Interviewer: The starting design is a nanobody with this sequence: QLQLVESGGGLVQAGGSMRLSCAASGTFIVLAMGWHRQAPGKQRELVAKIVKENIELDDSVKGRFTISRDNTKNTVYLQMNSLKVEDTAVYYCAALVYLGRAENYWGQGTQVTVSS

Its target is a DUF1871 domain-containing protein: MNRKANRAIIRKILLTEWDPIGVSDIPEAQDEYDAYSDTVFGMLTNQTASVDAIAQYLFKIATEHMELSYPELAERCDKAAKAIVELQSGR

Predicted starting complex, target first:
Amino acid sequence: MNRKANRAIIRKILLTEWDPIGVSDIPEAQDEYDAYSDTVFGMLTNQTASVDAIAQYLFKIATEHMELSYPELAERCDKAAKAIVELQSGR
Amino acid sequence: QLQLVESGGGLVQAGGSMRLSCAASGTFIVLAMGWHRQAPGKQRELVAKIVKENIELDDSVKGRFTISRDNTKNTVYLQMNSLKVEDTAVYYCAALVYLGRAENYWGQGTQVTVSS
């Protein structure tokens, strides 16, 4: 069964491009962003969300839930969102 | 059990300097460490935080405060220079710790009083 293939790709993007708290190199924490990857998957498949919508979601999680505000954060959210939306065109 | 042990603080004259430190006890994975402060009658506010190599620093303390971290001791430091009466507050150490999920932990707080 390959029902979660797009979720696995989204998880990898969140770990590599977003990773606002820096868990990507901690083996036991690779699922830390899975709730967010599930939400983003739904935004892509059910709502055809734009880059801006996904970037704003990721930014909201990082600033409000994770209480972060470092300057590089907005760019990380944008890069992750662009990579995620590109999955629609080549998947 | 995780404990955050703060040290430093006390009374200092305006224009003076003070260094706070906070050590996270135990063998936990500490993702981020930092400092918040709460002045009388005000809400707790971020002063400075380190997340990996990313530094957050409140605009009101830029150029006066420096945050640093010694990862070998899981210890964060706040060097406070050019202190102002407005810096008077209880300063709380905070750590983002991974224990199956990333969660924030707080120290007990240390009083910093800046006299004119």

Numbering each chain sequentially, how does the nanobody sit?

Designer: In CDR1, I29 and L31 rest on target I26 and V23. In CDR2, K52 forms a salt bridge with target D25, while V51, N54 and E56 gather around target Y70. In CDR3, L96 meets target I21, and Y98 meets target E28 and A29. All structures and outcomes here come from computed predictions, not measurements.

Interviewer: What does E56K+R101K do to this parent?

Designer: Predicted affinity falls sharply, and the mutant has no reliable placement. The parent's E56 hydrogen-bonds to target S69 and the Y70 backbone, whereas R101 only grazes target E32. Losing the glutamate is the likelier cause, though neither edit is isolated.

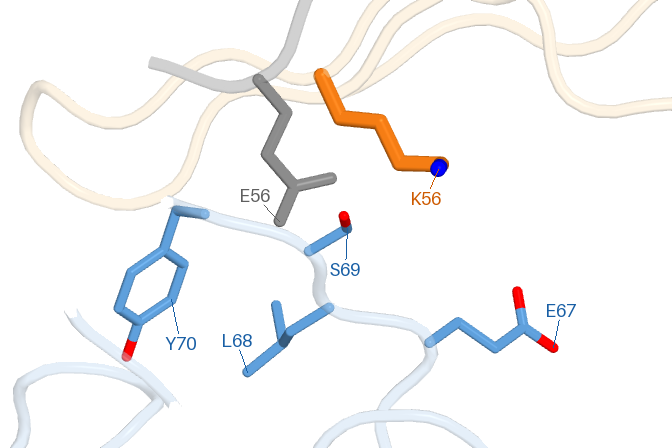
E56K beside target E67 to Y70, with the old side chain gray, the new one orange and target residues blue. In every panel, a dashed line is a polar contact in that particular model; some don't hold up in repeat predictions, and the text doesn't count them.

Interviewer: And L31M+R101N?

Designer: The calculation strongly disfavors it. The parent's leucine lies against target V23, and flexible methionine may fit less well, but without a dependable pose the contacts cannot explain the loss.

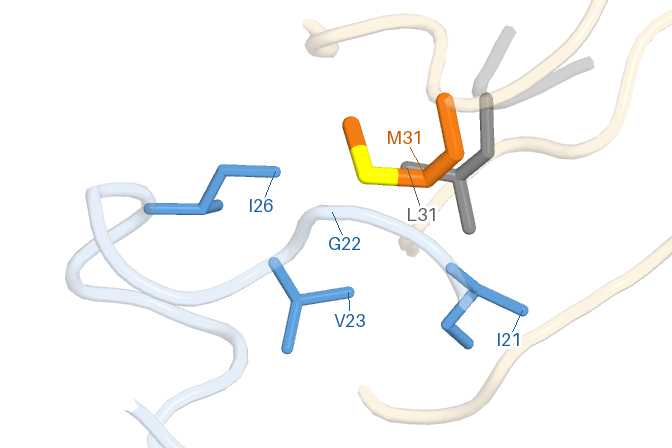
L31M near target I21, V23 and I26.

Interviewer: What about L31G+A102T?

Designer: It is predicted to bind far worse, with no settled pose. Glycine removes the side chain that covered target V23, while threonine might crowd a spot where alanine just brushed target I21 and E32.

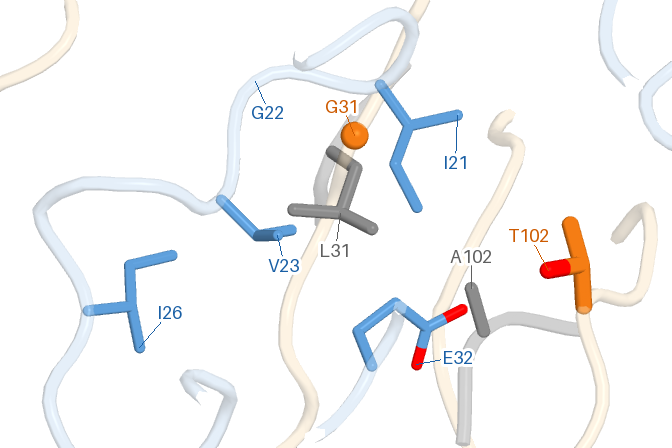
L31G+A102T with target I21, V23, I26 and E32.

Interviewer: How does Y98V+R101Y fare?

Designer: Predicted affinity falls, and the placement becomes uncertain. The parent's Y98 lies on target E28 and A29 and bonds to the E28 backbone. Valine has neither its reach nor its hydroxyl, though R101Y may contribute too.

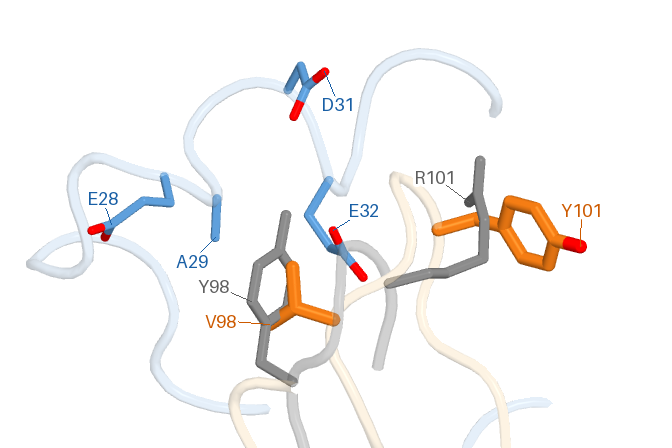
Y98V+R101Y with target E28, A29, D31 and E32.

Interviewer: And I29R+L31R?

Designer: The modelled interface deteriorates badly, leaving no credible pose. Both original side chains touch hydrophobic target residues, I26 and V23, which probably make poor partners for charged arginines.

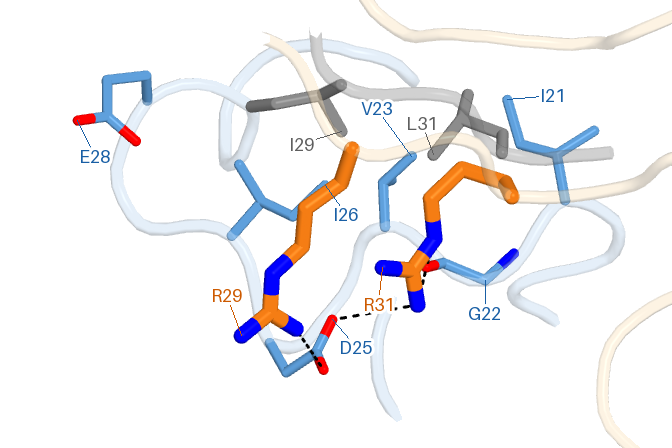
I29R+L31R near target V23, D25, I26 and E28.

Interviewer: What happens with K52R+N54Y?

Designer: Predicted affinity rises greatly, and this mutant becomes the parent. R52 trades the salt bridge with target D25 for one with D19, bonds to that residue's backbone and lies along P20, I21 and G22, despite the like charge of target R76 nearby. Y54 keeps the contact with target Y70, adds E72 and R76, and hydrogen-bonds to R76. Both larger side chains combine a flat surface with polar groups, which plausibly suits this mixed patch, but their shares cannot be separated here.

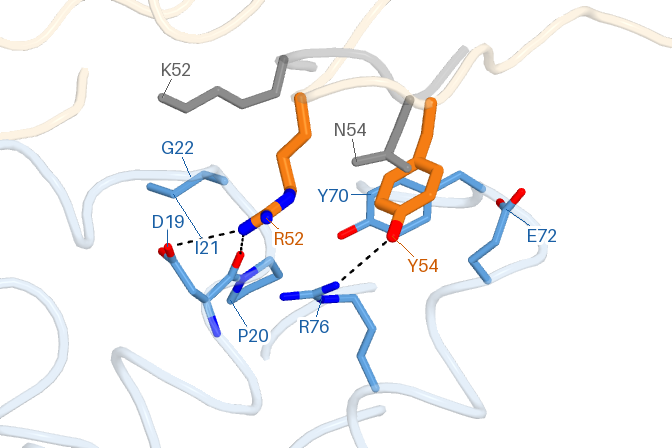
K52R+N54Y with target D19 to G22, Y70, E72 and R76.

Interviewer: From that parent, V51W+N104H?

Designer: It is heavily disfavored by the calculation. W51 adds contacts with target P20 and I21, and H104 reaches target M66 and E67. However, binder R52 loses its hold on target I21 and the D19 backbone, so the bulky tryptophan may be displacing a valuable neighbour.

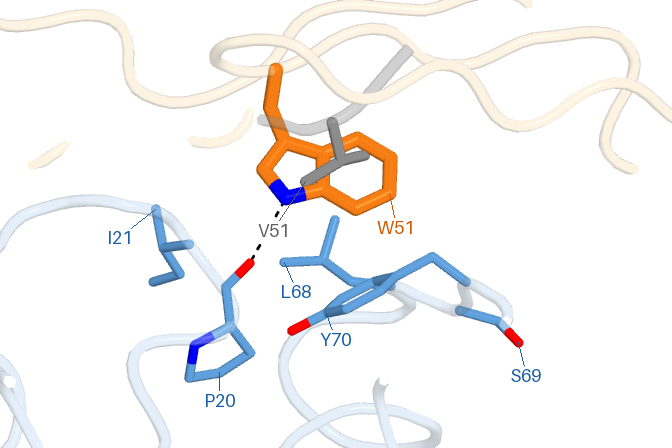
V51W among target P20, I21, L68 and Y70.

Interviewer: What about E56R+L99A?

Designer: Predicted affinity drops steeply, and no trustworthy pose emerges. Binder L99 had no consistent contact, so suspicion falls on arginine, which cannot accept hydrogen bonds from the target's S69 loop as glutamate can.

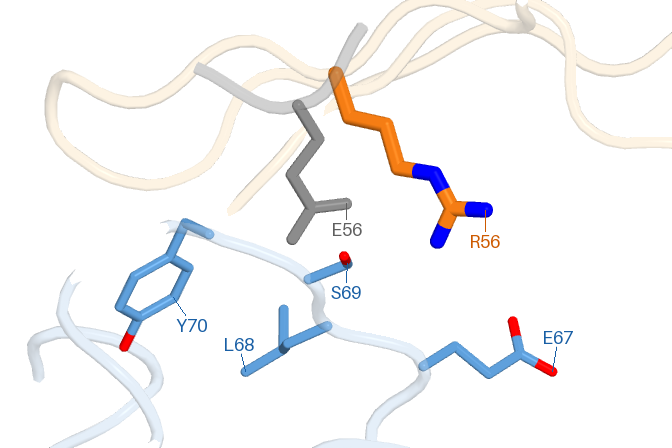
E56R beside target E67 to Y70.

Interviewer: And L31K+Y54T?

Designer: That mutant is predicted to bind much worse and cannot be placed reliably. Lysine would bring charge beside target V23, and threonine gives up the ring spanning target Y70, E72 and R76. Either could be responsible.

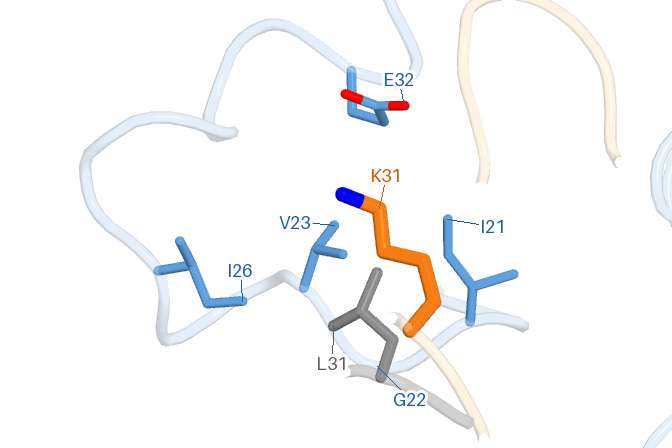
L31K near target I21, V23, I26 and E32.

Interviewer: How about L31Y+L99A?

Designer: The modelled interface improves, and both edits pass into the new parent. Where leucine touched only target V23, Y31 also covers I21, I26 and E32, and hydrogen-bonds to E32. The A99 backbone bonds to that glutamate too, while binder Y98 leaves target E28 and bonds to D31. Tyrosine seems suited to a hydrophobic patch with an acidic rim, though alanine may share the credit.

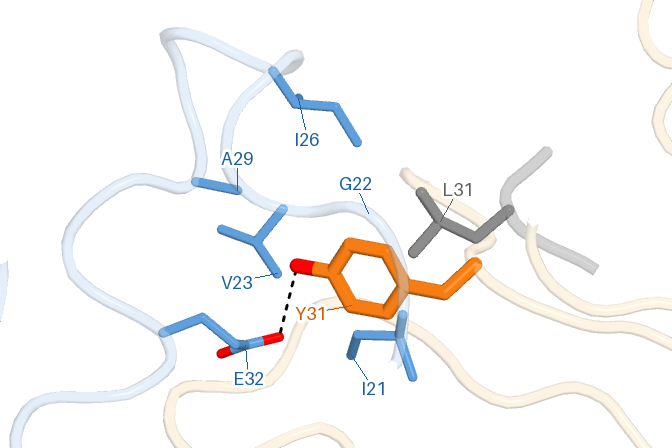
L31Y with target I21, V23, I26 and E32.

Interviewer: What does V51I+R101Q do?

Designer: Predicted affinity falls a long way. I51 loses target I21. In this parent, the R101 backbone bonds to target E32, Y36 and H65, but Q101 keeps only the E32 bond, and binder A99 loses its own. These modest edits apparently disturb both loops.

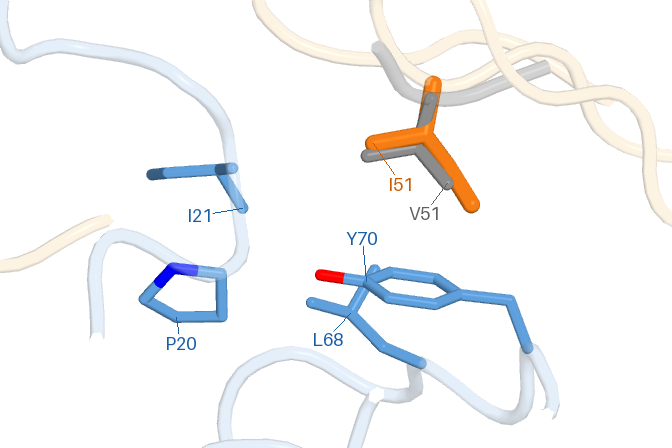
V51I among target P20, I21, L68 and Y70.

Interviewer: And Y98R+A102K?

Designer: The calculation disfavors it strongly and finds no convincing pose. The parent's Y98 bonds to target D31, and A102 sits against E32, with backbone bonds to target E32 and H65. Positive charges might seem suitable near these acids, but the fit of the ring and the small alanine may matter more.

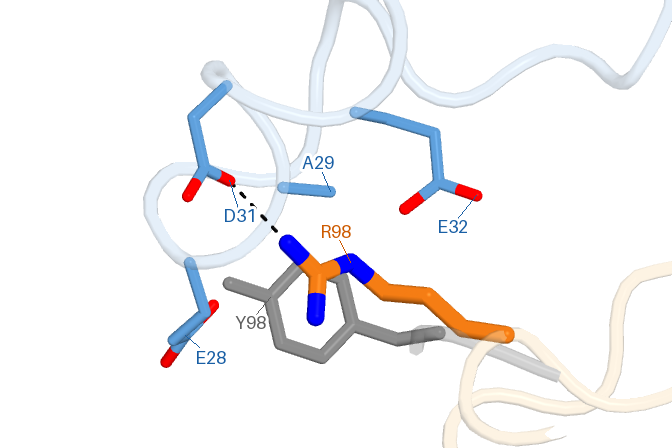
Y98R near target E28, A29, D31 and E32.

Interviewer: What about Y54K+E56S?

Designer: The modelled interface deteriorates severely. K54 gains a salt bridge with target E72 but loses the bond to R76. The shorter S56 retains only target S69, letting go of L68 and Y70, and binder R52 switches from target D19 to D25. The new charge pairs evidently do not compensate.

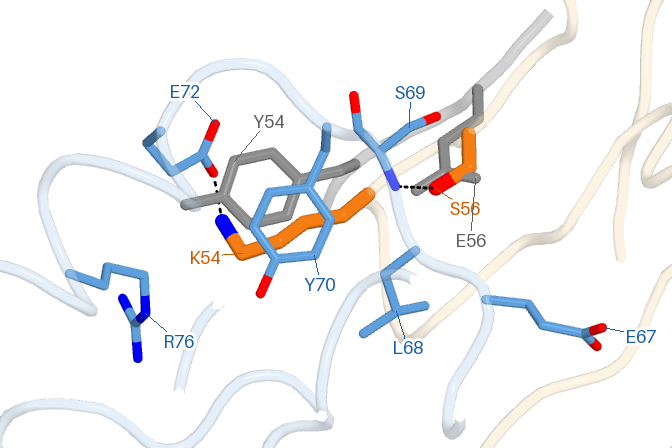
Y54K+E56S with target L68, S69, Y70, E72 and R76.

Interviewer: How does R101L+E103L fare?

Designer: It is predicted to bind far worse. L101 touches target H65 without the former backbone bonds, and L103 makes no lasting contact where glutamate skimmed H65. The nanobody shifts, and its Y31 loses target V23, I26 and the bond to E32. The polar originals may help maintain the shape of CDR3.

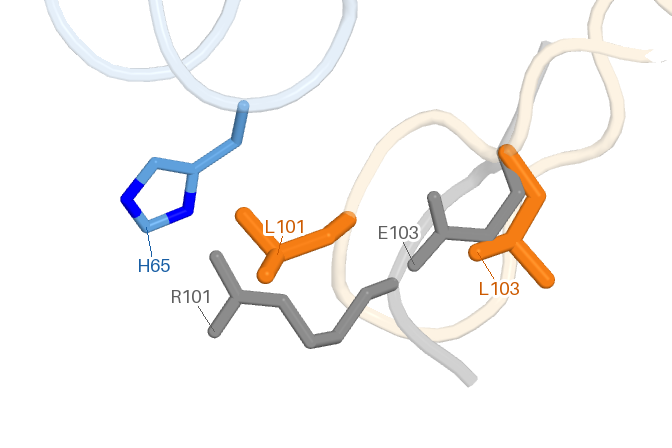
R101L+E103L near target H65, with the old binder laid onto the new pose.

Interviewer: And R52K+R101N?

Designer: Predicted affinity falls. N101 preserves the backbone bonds and the contact with target Y36, whereas K52 abandons target D19 through G22 for a salt bridge with D25. That points to the loss of arginine at 52 as the main cost.

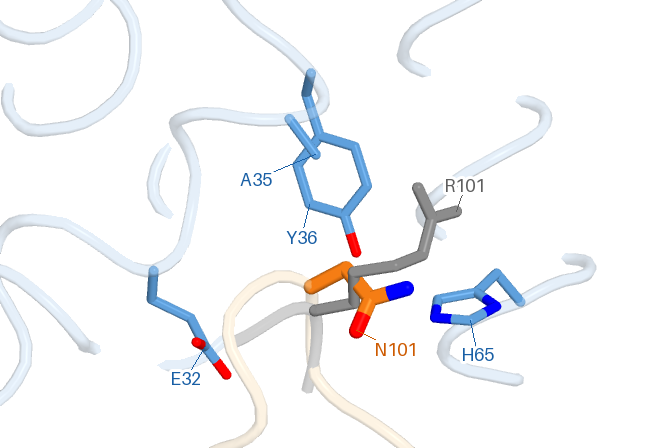
R101N with target E32, A35, Y36 and H65.

Interviewer: What happens with E56K+N104K?

Designer: The modelled interface deteriorates drastically, with no dependable placement. The edits replace the side chains bonding to the target's S69 loop and M66 backbone. Every mutant replacing E56 fares much worse, which suggests it is an anchor, although each carries another edit.

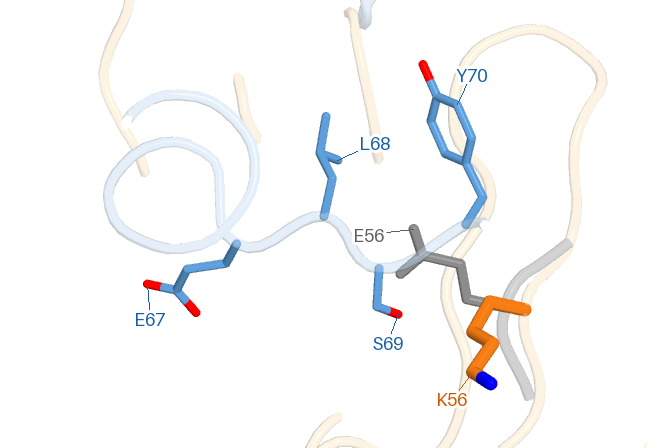
E56K beside target E67 to Y70, with the mutant laid onto the earlier design's pose.

Interviewer: What about Y31F+V51L?

Designer: It is strongly disfavored by the calculation. F31 keeps the ring contacts but lacks the hydroxyl that bonds to target E32. L51 touches the same residues as valine, yet neighbouring R52 loses target D19 and P20 and turns to D25. The missing hydroxyl, the added bulk or both could be to blame.

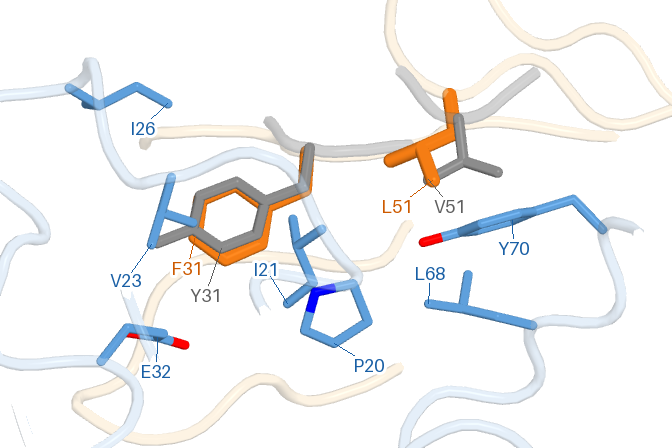
Y31F+V51L with target I21, V23, I26, E32, L68 and Y70.

Interviewer: And I29S+Y31L?

Designer: This mutant is predicted to bind worse. S29 still touches target I26, but L31 reaches only V23, and binder Y98 loses its bond to target D31. Since A99 remains, this supports a role for tyrosine at 31, though serine may also cost something.

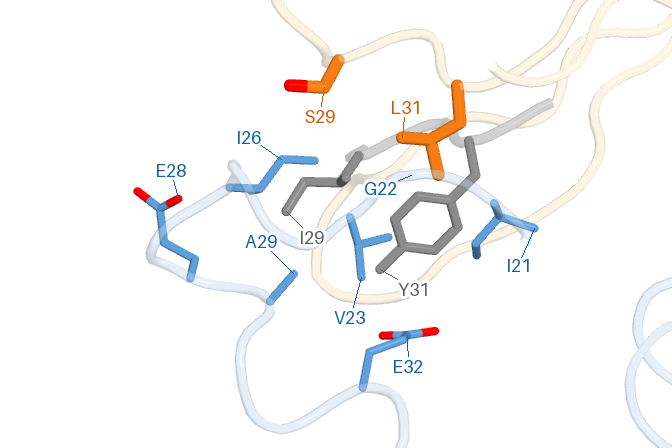
I29S+Y31L with target I21, V23, I26, E28 and E32.

Interviewer: Which design comes out best overall?

Designer: The one carrying L31Y+K52R+N54Y+L99A. It has a confidently modelled interface and is predicted to bind far better than the start.

Its sequence is: QLQLVESGGGLVQAGGSMRLSCAASGTFIVYAMGWHRQAPGKQRELVAKIVREYIELDDSVKGRFTISRDNTKNTVYLQMNSLKVEDTAVYYCAALVYAGRAENYWGQGTQVTVSS

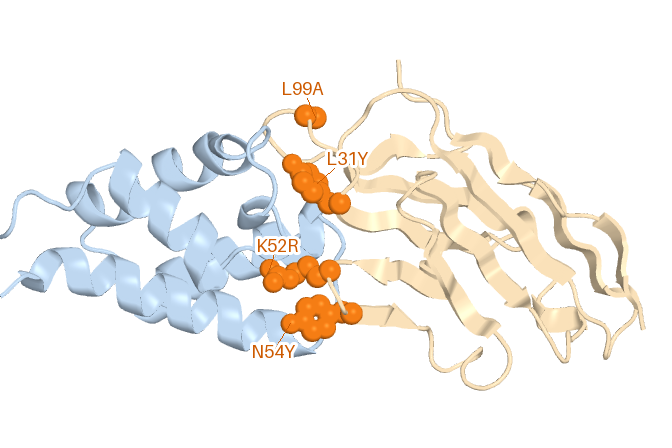
The final complex, with the target pale blue, the binder pale orange and side chains changed from the start as orange spheres.

Interviewer: So what does this target want from a binder?

Designer: Because the edits come in pairs, individual preferences are inferences. The predictions favor tyrosine at binder position 31, covering target I21, V23 and I26 while bonding to E32. In CDR2 they favor a compact valine at 51, arginine at 52 reaching target D19, tyrosine at 54 against target Y70 and E72, and glutamate at 56 holding the S69 loop.

In CDR3 they favor tyrosine at 98, small alanines at 99 and 102, and arginine at 101, with the loop's backbone bonding to target E32, Y36 and H65. They disfavor mutants with extra bulk at 51, leucines at 101 and 103, or positive charge at 31, 54, 56 or 98, even where target acids lie nearby.